Researcher: This site on the SSB domain of Agrobacterium fabrum single-stranded DNA-binding protein poses a mixed chemical problem: a strand with backbone groups to hydrogen-bond, nonpolar side chains to cover, and charges scattered around them.

The target sequence is: VNKVILIGNVGADPEIRRTQDGRPIANLRIATSETWRDRNSGERKEKTEWHTVVVFNEGLCKVVEQYVKKGAKLYIEGQLQTRKWQDQTGNDRYSTEIVLQGFNSTL

The starting minibinder, 70 residues long, is: DLEPVRVEEDGDYRILLLRFDGDPFLVSIDPDDNATGLKAVSANASDEELAAAVARFRERLRRAREREAQ

Backbone model:
Amino acid sequence: VNKVILIGNVGADPEIRRTQDGRPIANLRIATSETWRDRNSGERKEKTEWHTVVVFNEGLCKVVEQYVKKGAKLYIEGQLQTRKWQDQTGNDRYSTEIVLQGFNSTL
Amino acid sequence: DLEPVRVEEDGDYRILLLRFDGDPFLVSIDPDDNATGLKAVSANASDEELAAAVARFRERLRRAREREAQ
Repeated sequence: VNKVILIGNVGADPEIRRTQDGRPIANLRIATSETWRDRNSGERKEKTEWHTVVVFNEGLCKVVEQYVKKGAKLYIEGQLQTRKWQDQTGNDRYSTEIVLQGFNSTL
Repeated sequence: DLEPVRVEEDGDYRILLLRFDGDPFLVSIDPDDNATGLKAVSANASDEELAAAVARFRERLRRAREREAQ
């Protein structure tokens, strides 16, 4: 099973781009934060993780464009996908993203 | 155009099953029409499967809100 649930805050207004055939793709940056108290120092600690969420479903892209803004608290269900790409020096790089698409979604 | 297929209320929130070009998806919205939840669903899901997906999405959102309130 490949399922991801995120609850976090939108870090910037979503970016909408289009493929050559005109299909939209939305990109979201979602921040999740965890706080705890350090056992050794007694200090309050916080860790923020950033996630890239990619929306391929066209209907969801329309919702994102109109109804999702920076700072919004958002619940997302999606799937992990790791994308391979080459940097400017020709080295392989890997980026793991959370994707929302219709044909492979779990119920 | 977005086509509403099913609308359910859960407290102050609405859970929407929508279609665009026949493709279904799930959104939750708050009373101010802000999107609060997003999920894609299978384009091949039966009506029964879609109804179950709506119910599960609503339940998971409700539990998430309860955890945030603690």

How do they meet?

Modeller: The binder's fourth strand pairs with the target backbone at Tyr75 and Glu77. Its second and third strands meet the target's helix, while its own helix lies over target Ile7 and Tyr75. Every structure and effect here comes from a computed prediction of the interface, not from measurement.

Researcher: What does Phe25Met do, in the binder's third strand?

Modeller: Predicted binding is about unchanged. Methionine keeps the ring's contacts with target Gly59 and Leu60 but loses Val63, which binder Leu2 picks up. The starting sequence remains our working design.

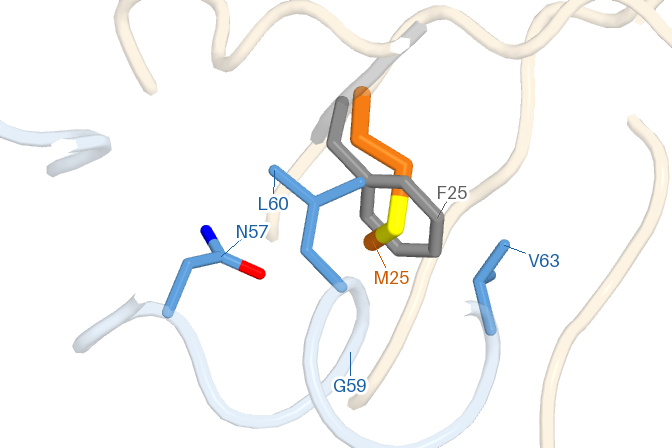
Phe25Met near target Gly59, Leu60 and Val63, with the old side chain gray, the new one orange and target residues blue. In every panel, a dashed line is a polar contact in that particular model; some don't hold up in repeat predictions, and the text doesn't count them.

Researcher: And Phe25Gly, together with Ala64Met in the binder's helix?

Modeller: Predicted affinity holds roughly level, so neither is kept. Glycine only grazes the target, while Met64 touches target Ile7 and Tyr75 as alanine does. Binder Leu2 settles against the target helix, perhaps offsetting the missing ring.

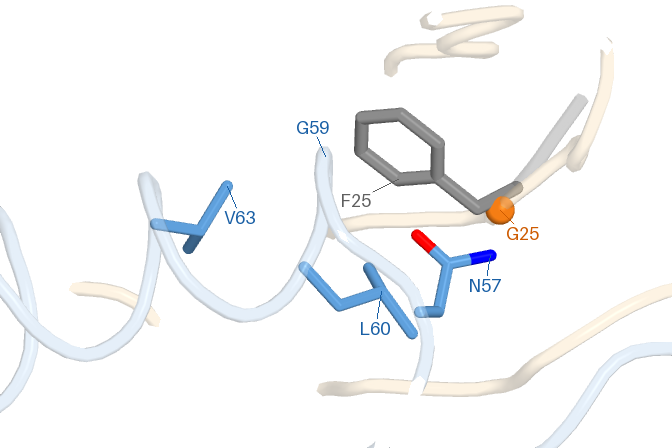
Phe25Gly beside target Asn57, Gly59, Leu60 and Val63.

Researcher: What about Phe57His, also in the binder's helix?

Modeller: Predicted binding is much weaker. Either ring rests against target Tyr75, so the contacts alone don't explain it. Histidine is smaller and more polar, and may cover the tyrosine less well.

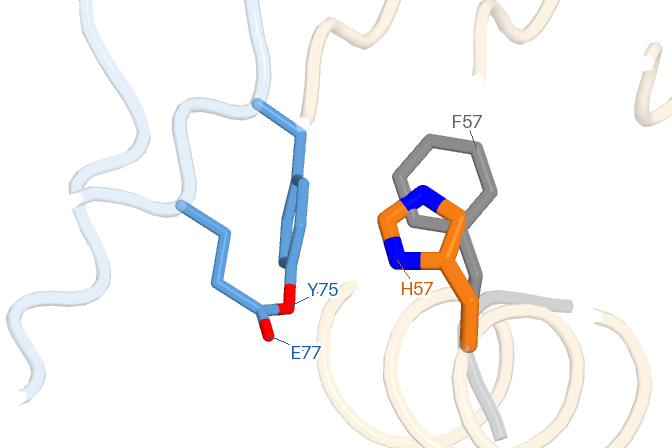
Phe57His beside target Tyr75 and Glu77.

Researcher: The next step pairs Val27Ile in the third strand with Leu38Val in the fourth. How does it fare?

Modeller: It gives a far poorer predicted binder. Ile27 keeps target Val63 and adds Tyr67. Val38, however, loses leucine's packing against target Leu60 and Leu74, along with the backbone hydrogen bond to Glu77. Valine's shorter reach is a plausible cause, though the mutations aren't separated.

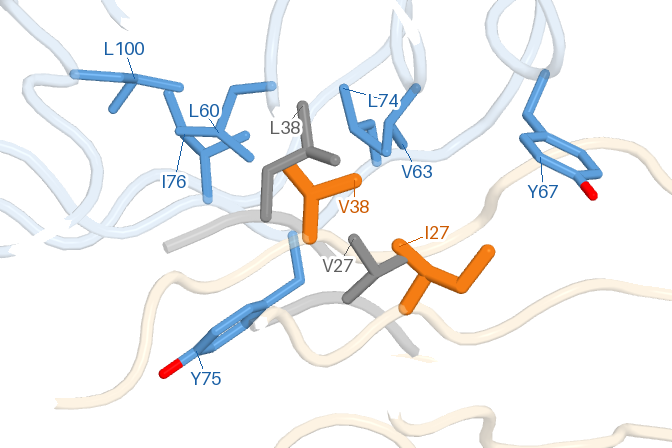
Leu38Val and Val27Ile among target Leu60, Val63, Tyr67 and Leu74.

Researcher: And Ala64Met by itself?

Modeller: Predicted affinity rises, and this becomes the working design. The longer, flexible side chain keeps target Ile7 and Tyr75 and also reaches Lys73, probably covering more nonpolar surface. Elsewhere, binder Ile29 and Asp33 meet target Tyr67, and binder Leu38 meets target Leu100. This suggests that Phe25Gly cancels the benefit in the earlier pairing.

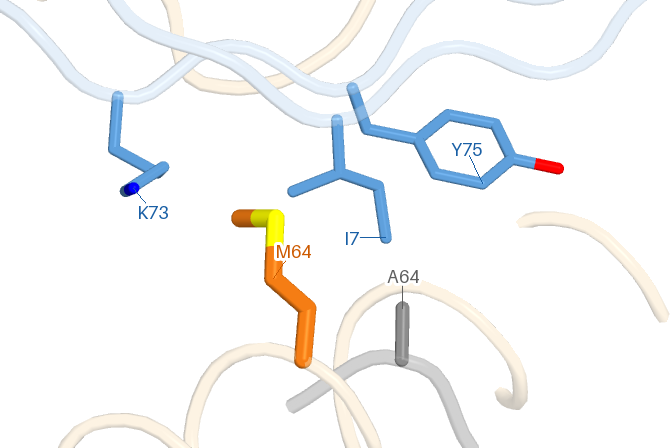
Ala64Met beside target Ile7, Lys73 and Tyr75.

Researcher: On that background, what comes of Phe25Met with Gly37Ser, in the fourth strand?

Modeller: The pair is computed to be strongly unfavorable. Phe25 now lies against target Asn57 and Leu60, and methionine trades Asn57 for Gly59. Ser37 presses on target Tyr75, which glycine only brushes, and binder Leu38 loses target Leu100. Since Phe25Met is neutral in the starting design, serine may be crowding the paired strands, but it isn't tested alone.

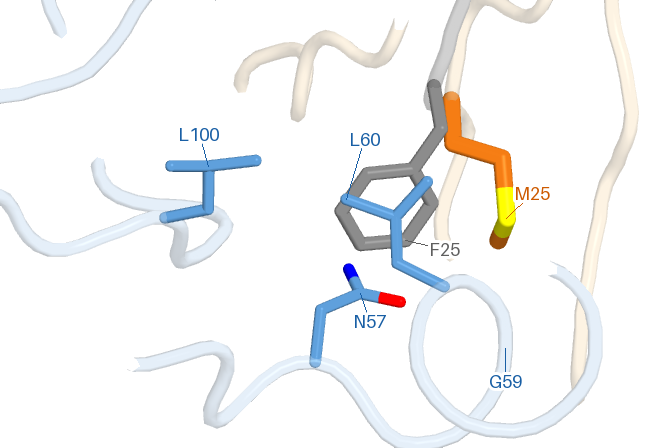
Phe25Met near target Asn57, Gly59, Leu60 and Leu100.

Researcher: How about Phe57Tyr?

Modeller: Predicted affinity falls sharply. Tyrosine keeps target Tyr75 and adds Glu77, but target Tyr67 loses its packing with binder Ile29 and Asp33 and its backbone hydrogen bond with binder Ala35. The hydroxyl may shift how the binder sits. Taken with histidine, this suggests that the position suits a wholly nonpolar ring.

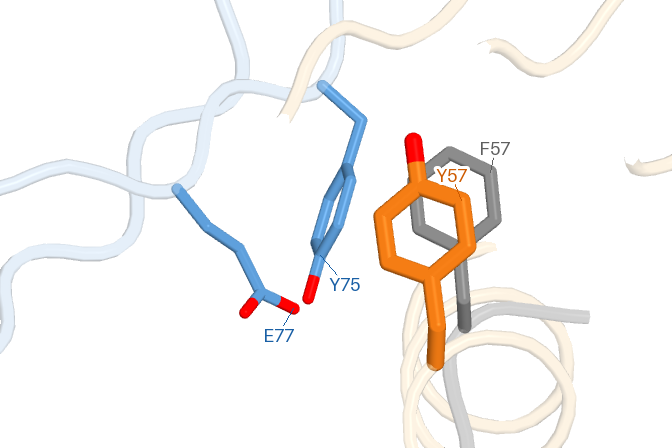
Phe57Tyr beside target Tyr75 and Glu77.

Researcher: What happens with Asn34Leu, in the loop before the fourth strand?

Modeller: Binding is predicted to be far weaker. Asparagine hardly reaches target Tyr67 and Lys69, whereas leucine rests against Lys69. That added contact doesn't account for the loss; perhaps the loop's shape or exposure favors a polar residue.

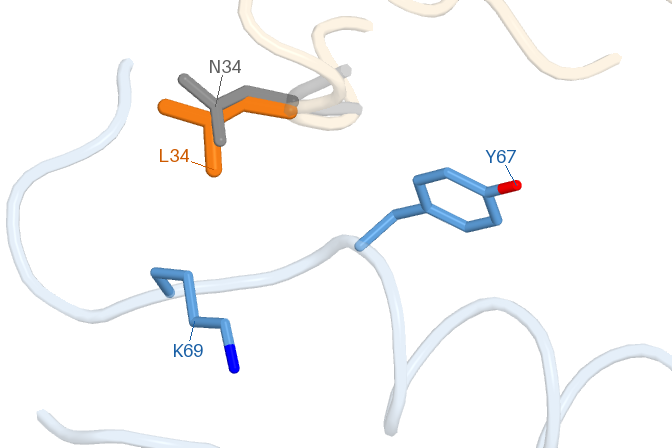
Asn34Leu near target Tyr67 and Lys69.

Researcher: And Phe20Tyr, in the second strand, with Phe25Pro?

Modeller: That is a much poorer predicted binder, with no reliable placement on the target. In the working design, Phe20 covers target Gly59, Leu60 and Val63, with Phe25 alongside. A hydroxyl could be costly to bury there, and proline lacks the backbone NH used in strand pairing. Either could be responsible.

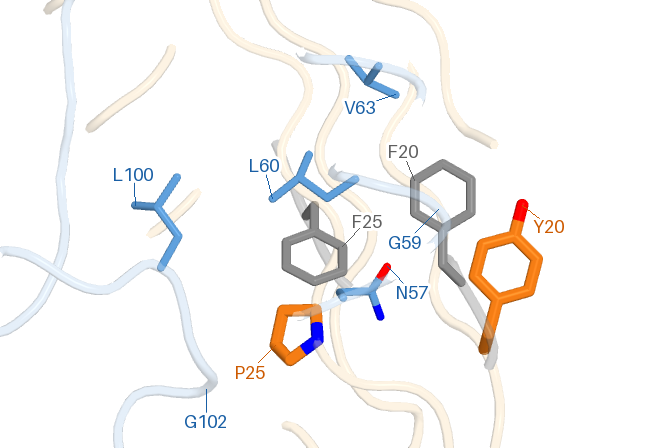
Phe20Tyr and Phe25Pro laid onto the earlier design's pose, near target Asn57, Gly59, Leu60 and Val63.

Researcher: What does Thr36Val do in the fourth strand?

Modeller: It is computed to be about neutral and isn't kept, despite some new contacts elsewhere. Both residues hydrogen-bond to target Tyr75 through the backbone, which likely explains why exchanging a side-chain hydroxyl for a methyl matters little.

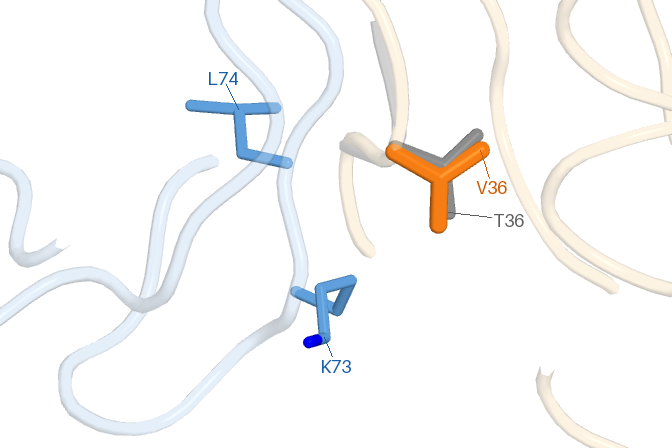
Thr36Val beside target Lys73 and Leu74.

Researcher: And Phe25Tyr?

Modeller: Predicted affinity hardly moves, so phenylalanine stays. Tyrosine retains target Asn57 and Leu60 and extends to Gln101. There seems to be room for the hydroxyl, but no reward for it.

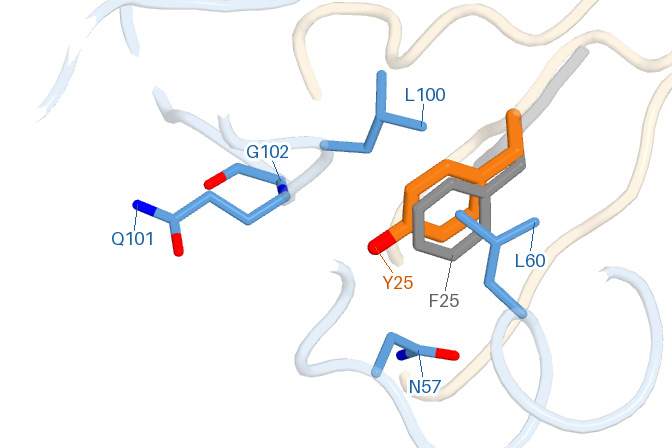
Phe25Tyr near target Asn57, Leu60 and Gln101.

Researcher: What about Leu2Met, near the binder's amino terminus, with Asn34Thr?

Modeller: Predicted binding is stronger, and both join Met64 in the working design. Met2 keeps leucine's contact with target Tyr67 and adds Val63. Thr34 rests on target Lys69, as Leu34 does, but remains small and polar. Binder Ala40 gains a backbone hydrogen bond to target Glu77 and contact with Phe103, while binder Glu68 loses its salt bridge to target Lys73. The credit belongs to the pair.

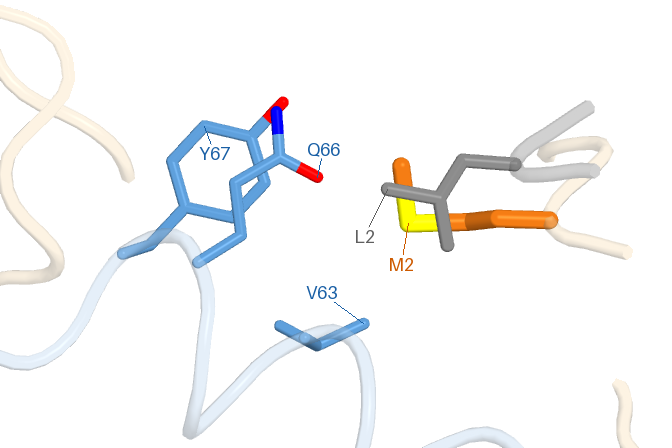
Leu2Met beside target Val63, Gln66 and Tyr67.

Researcher: How does Ser42Pro fare, in the loop after the fourth strand?

Modeller: Predicted binding is much the same, and serine stays. Proline touches target Phe103 and Ser105 but gives up serine's hydrogen bonds to the backbone of target Asn104 and Ser105. Binder Asn44 forms new bonds to those residues, possibly compensating.

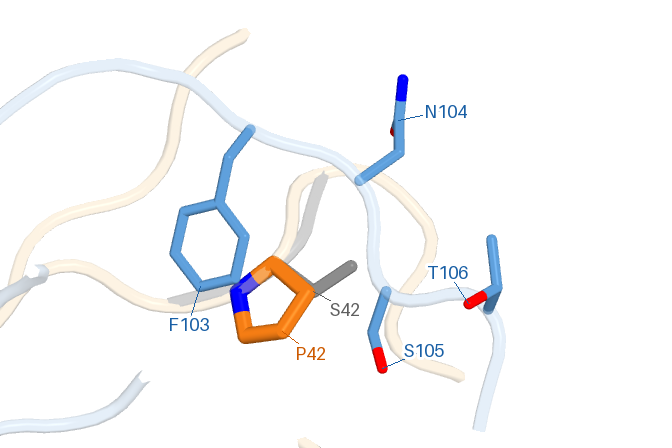
Ser42Pro beside target Phe103, Asn104, Ser105 and Thr106.

Researcher: And Phe25Ser?

Modeller: Predicted affinity falls steeply, and no dependable binding arrangement emerges. The mutation removes a ring that covers target Asn57, Leu60 and now Gln101. Lost bulk may not be the whole reason, since glycine does much less harm in an earlier design. Serine's polarity or the changed background may matter.

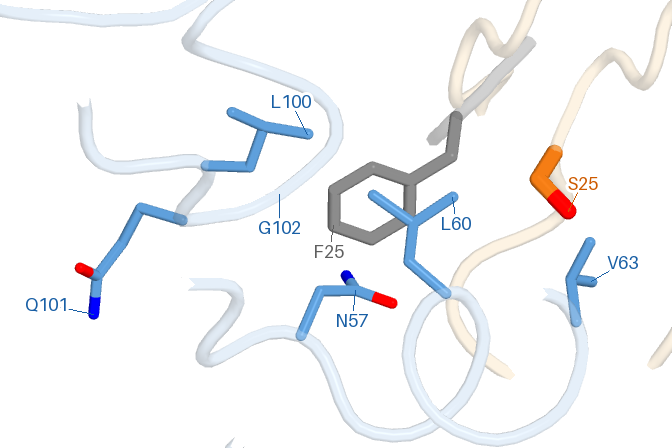
Phe25Ser near target Asn57, Leu60 and Gln101.

Researcher: What comes of the loop mutation Ala35Asn together with Leu38Met?

Modeller: This step is computed to be highly unfavorable, leaving the binder's position uncertain. In the working design, Ala35 sits against target Tyr67 and Val68, and Leu38 against target Leu74 and Leu100; both also make backbone hydrogen bonds. A larger polar group or a reshaped nonpolar one could upset that fit, and their effects can't be separated.

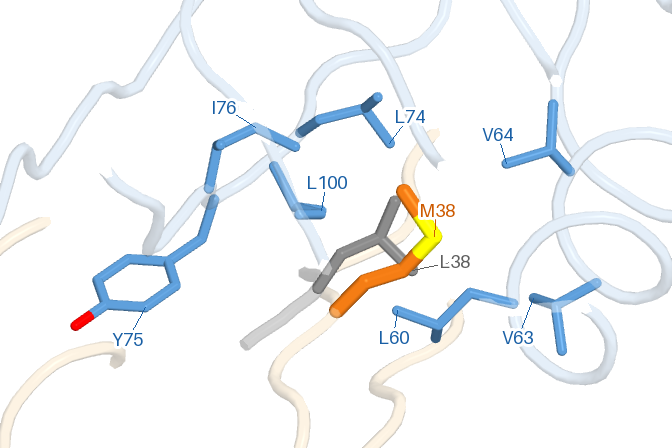
Leu38Met among target Leu60, Leu74, Ile76 and Leu100.

Researcher: What about Arg60Ile, in the binder's helix?

Modeller: There is no real change in predicted affinity, so arginine remains. Both side chains lie against target Tyr75. Arginine's starting salt bridge to target Glu77 is already absent from the working design, so its hydrocarbon portion may be what serves here.

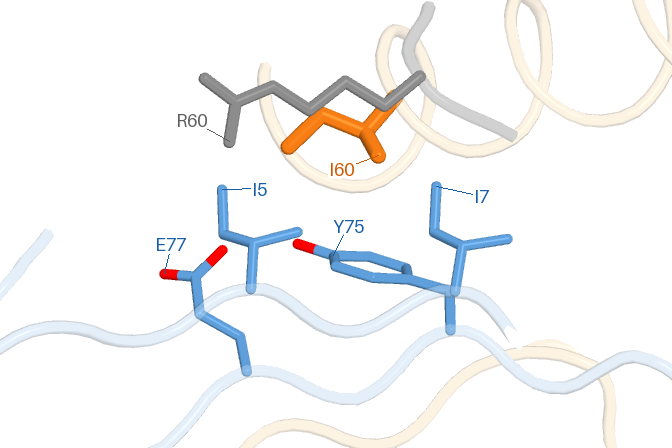
Arg60Ile near target Ile5, Ile7, Tyr75 and Glu77.

Researcher: And Phe20Asn with Ala35Trp?

Modeller: Predicted binding is much weaker, and the complex can't be modelled with confidence. Asparagine removes the ring covering target Gly59, Leu60 and Val63, while tryptophan adds great bulk where alanine approaches the target backbone. Lost packing, crowding or both could explain it.

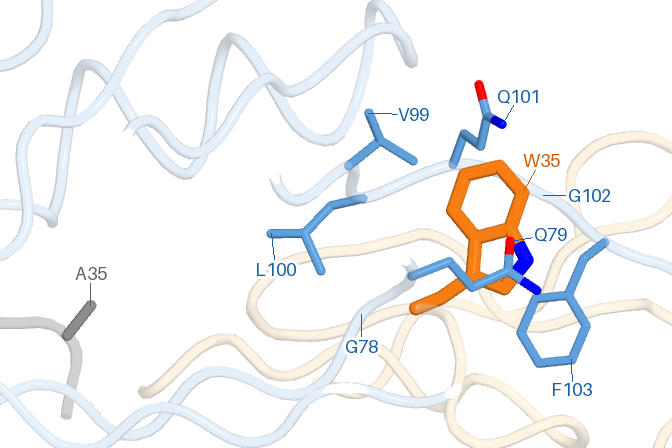
Ala35Trp laid onto the earlier design's pose, with target Gln79, Leu100, Gln101 and Phe103.

Researcher: Which design comes out best overall?

Modeller: The one carrying Leu2Met, Asn34Thr and Ala64Met. It is a better predicted binder than the start, with a confidently modelled interface.

Its sequence is: DMEPVRVEEDGDYRILLLRFDGDPFLVSIDPDDTATGLKAVSANASDEELAAAVARFRERLRRMREREAQ

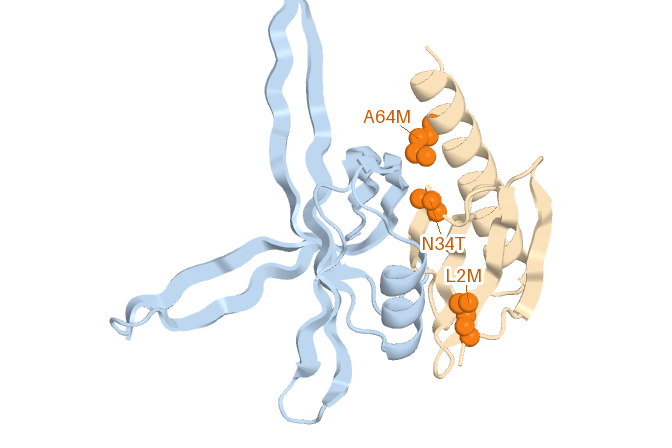
The whole final complex, with the target pale blue, the binder pale orange and the side chains from Leu2Met, Asn34Thr and Ala64Met as orange spheres.

Researcher: So what does this target want from a binder?

Modeller: The predictions favor a strand paired with target Tyr75 and Glu77 through the backbone of binder positions 36, 38 and 40, with nonpolar packing on both sides. On one side, binder Leu38 meets target Leu74 and Leu100, while binder Phe20, Phe25 and Val27 cover the target helix. On the other, binder Phe57 offers target Tyr75 a nonpolar ring, and the long binder Met64 spans target Ile7, Lys73 and Tyr75. Flexible Met2 and small, polar Thr34 are favored together in the binder.

There is latitude at binder positions 36, 42 and 60, and position 25 accepts methionine or tyrosine. The predictions argue against polar rings at 57, leucine at 34 and serine at 25. They also favor leaving binder Phe20, Ala35, Gly37 and Leu38 alone, although that evidence comes only from paired mutations.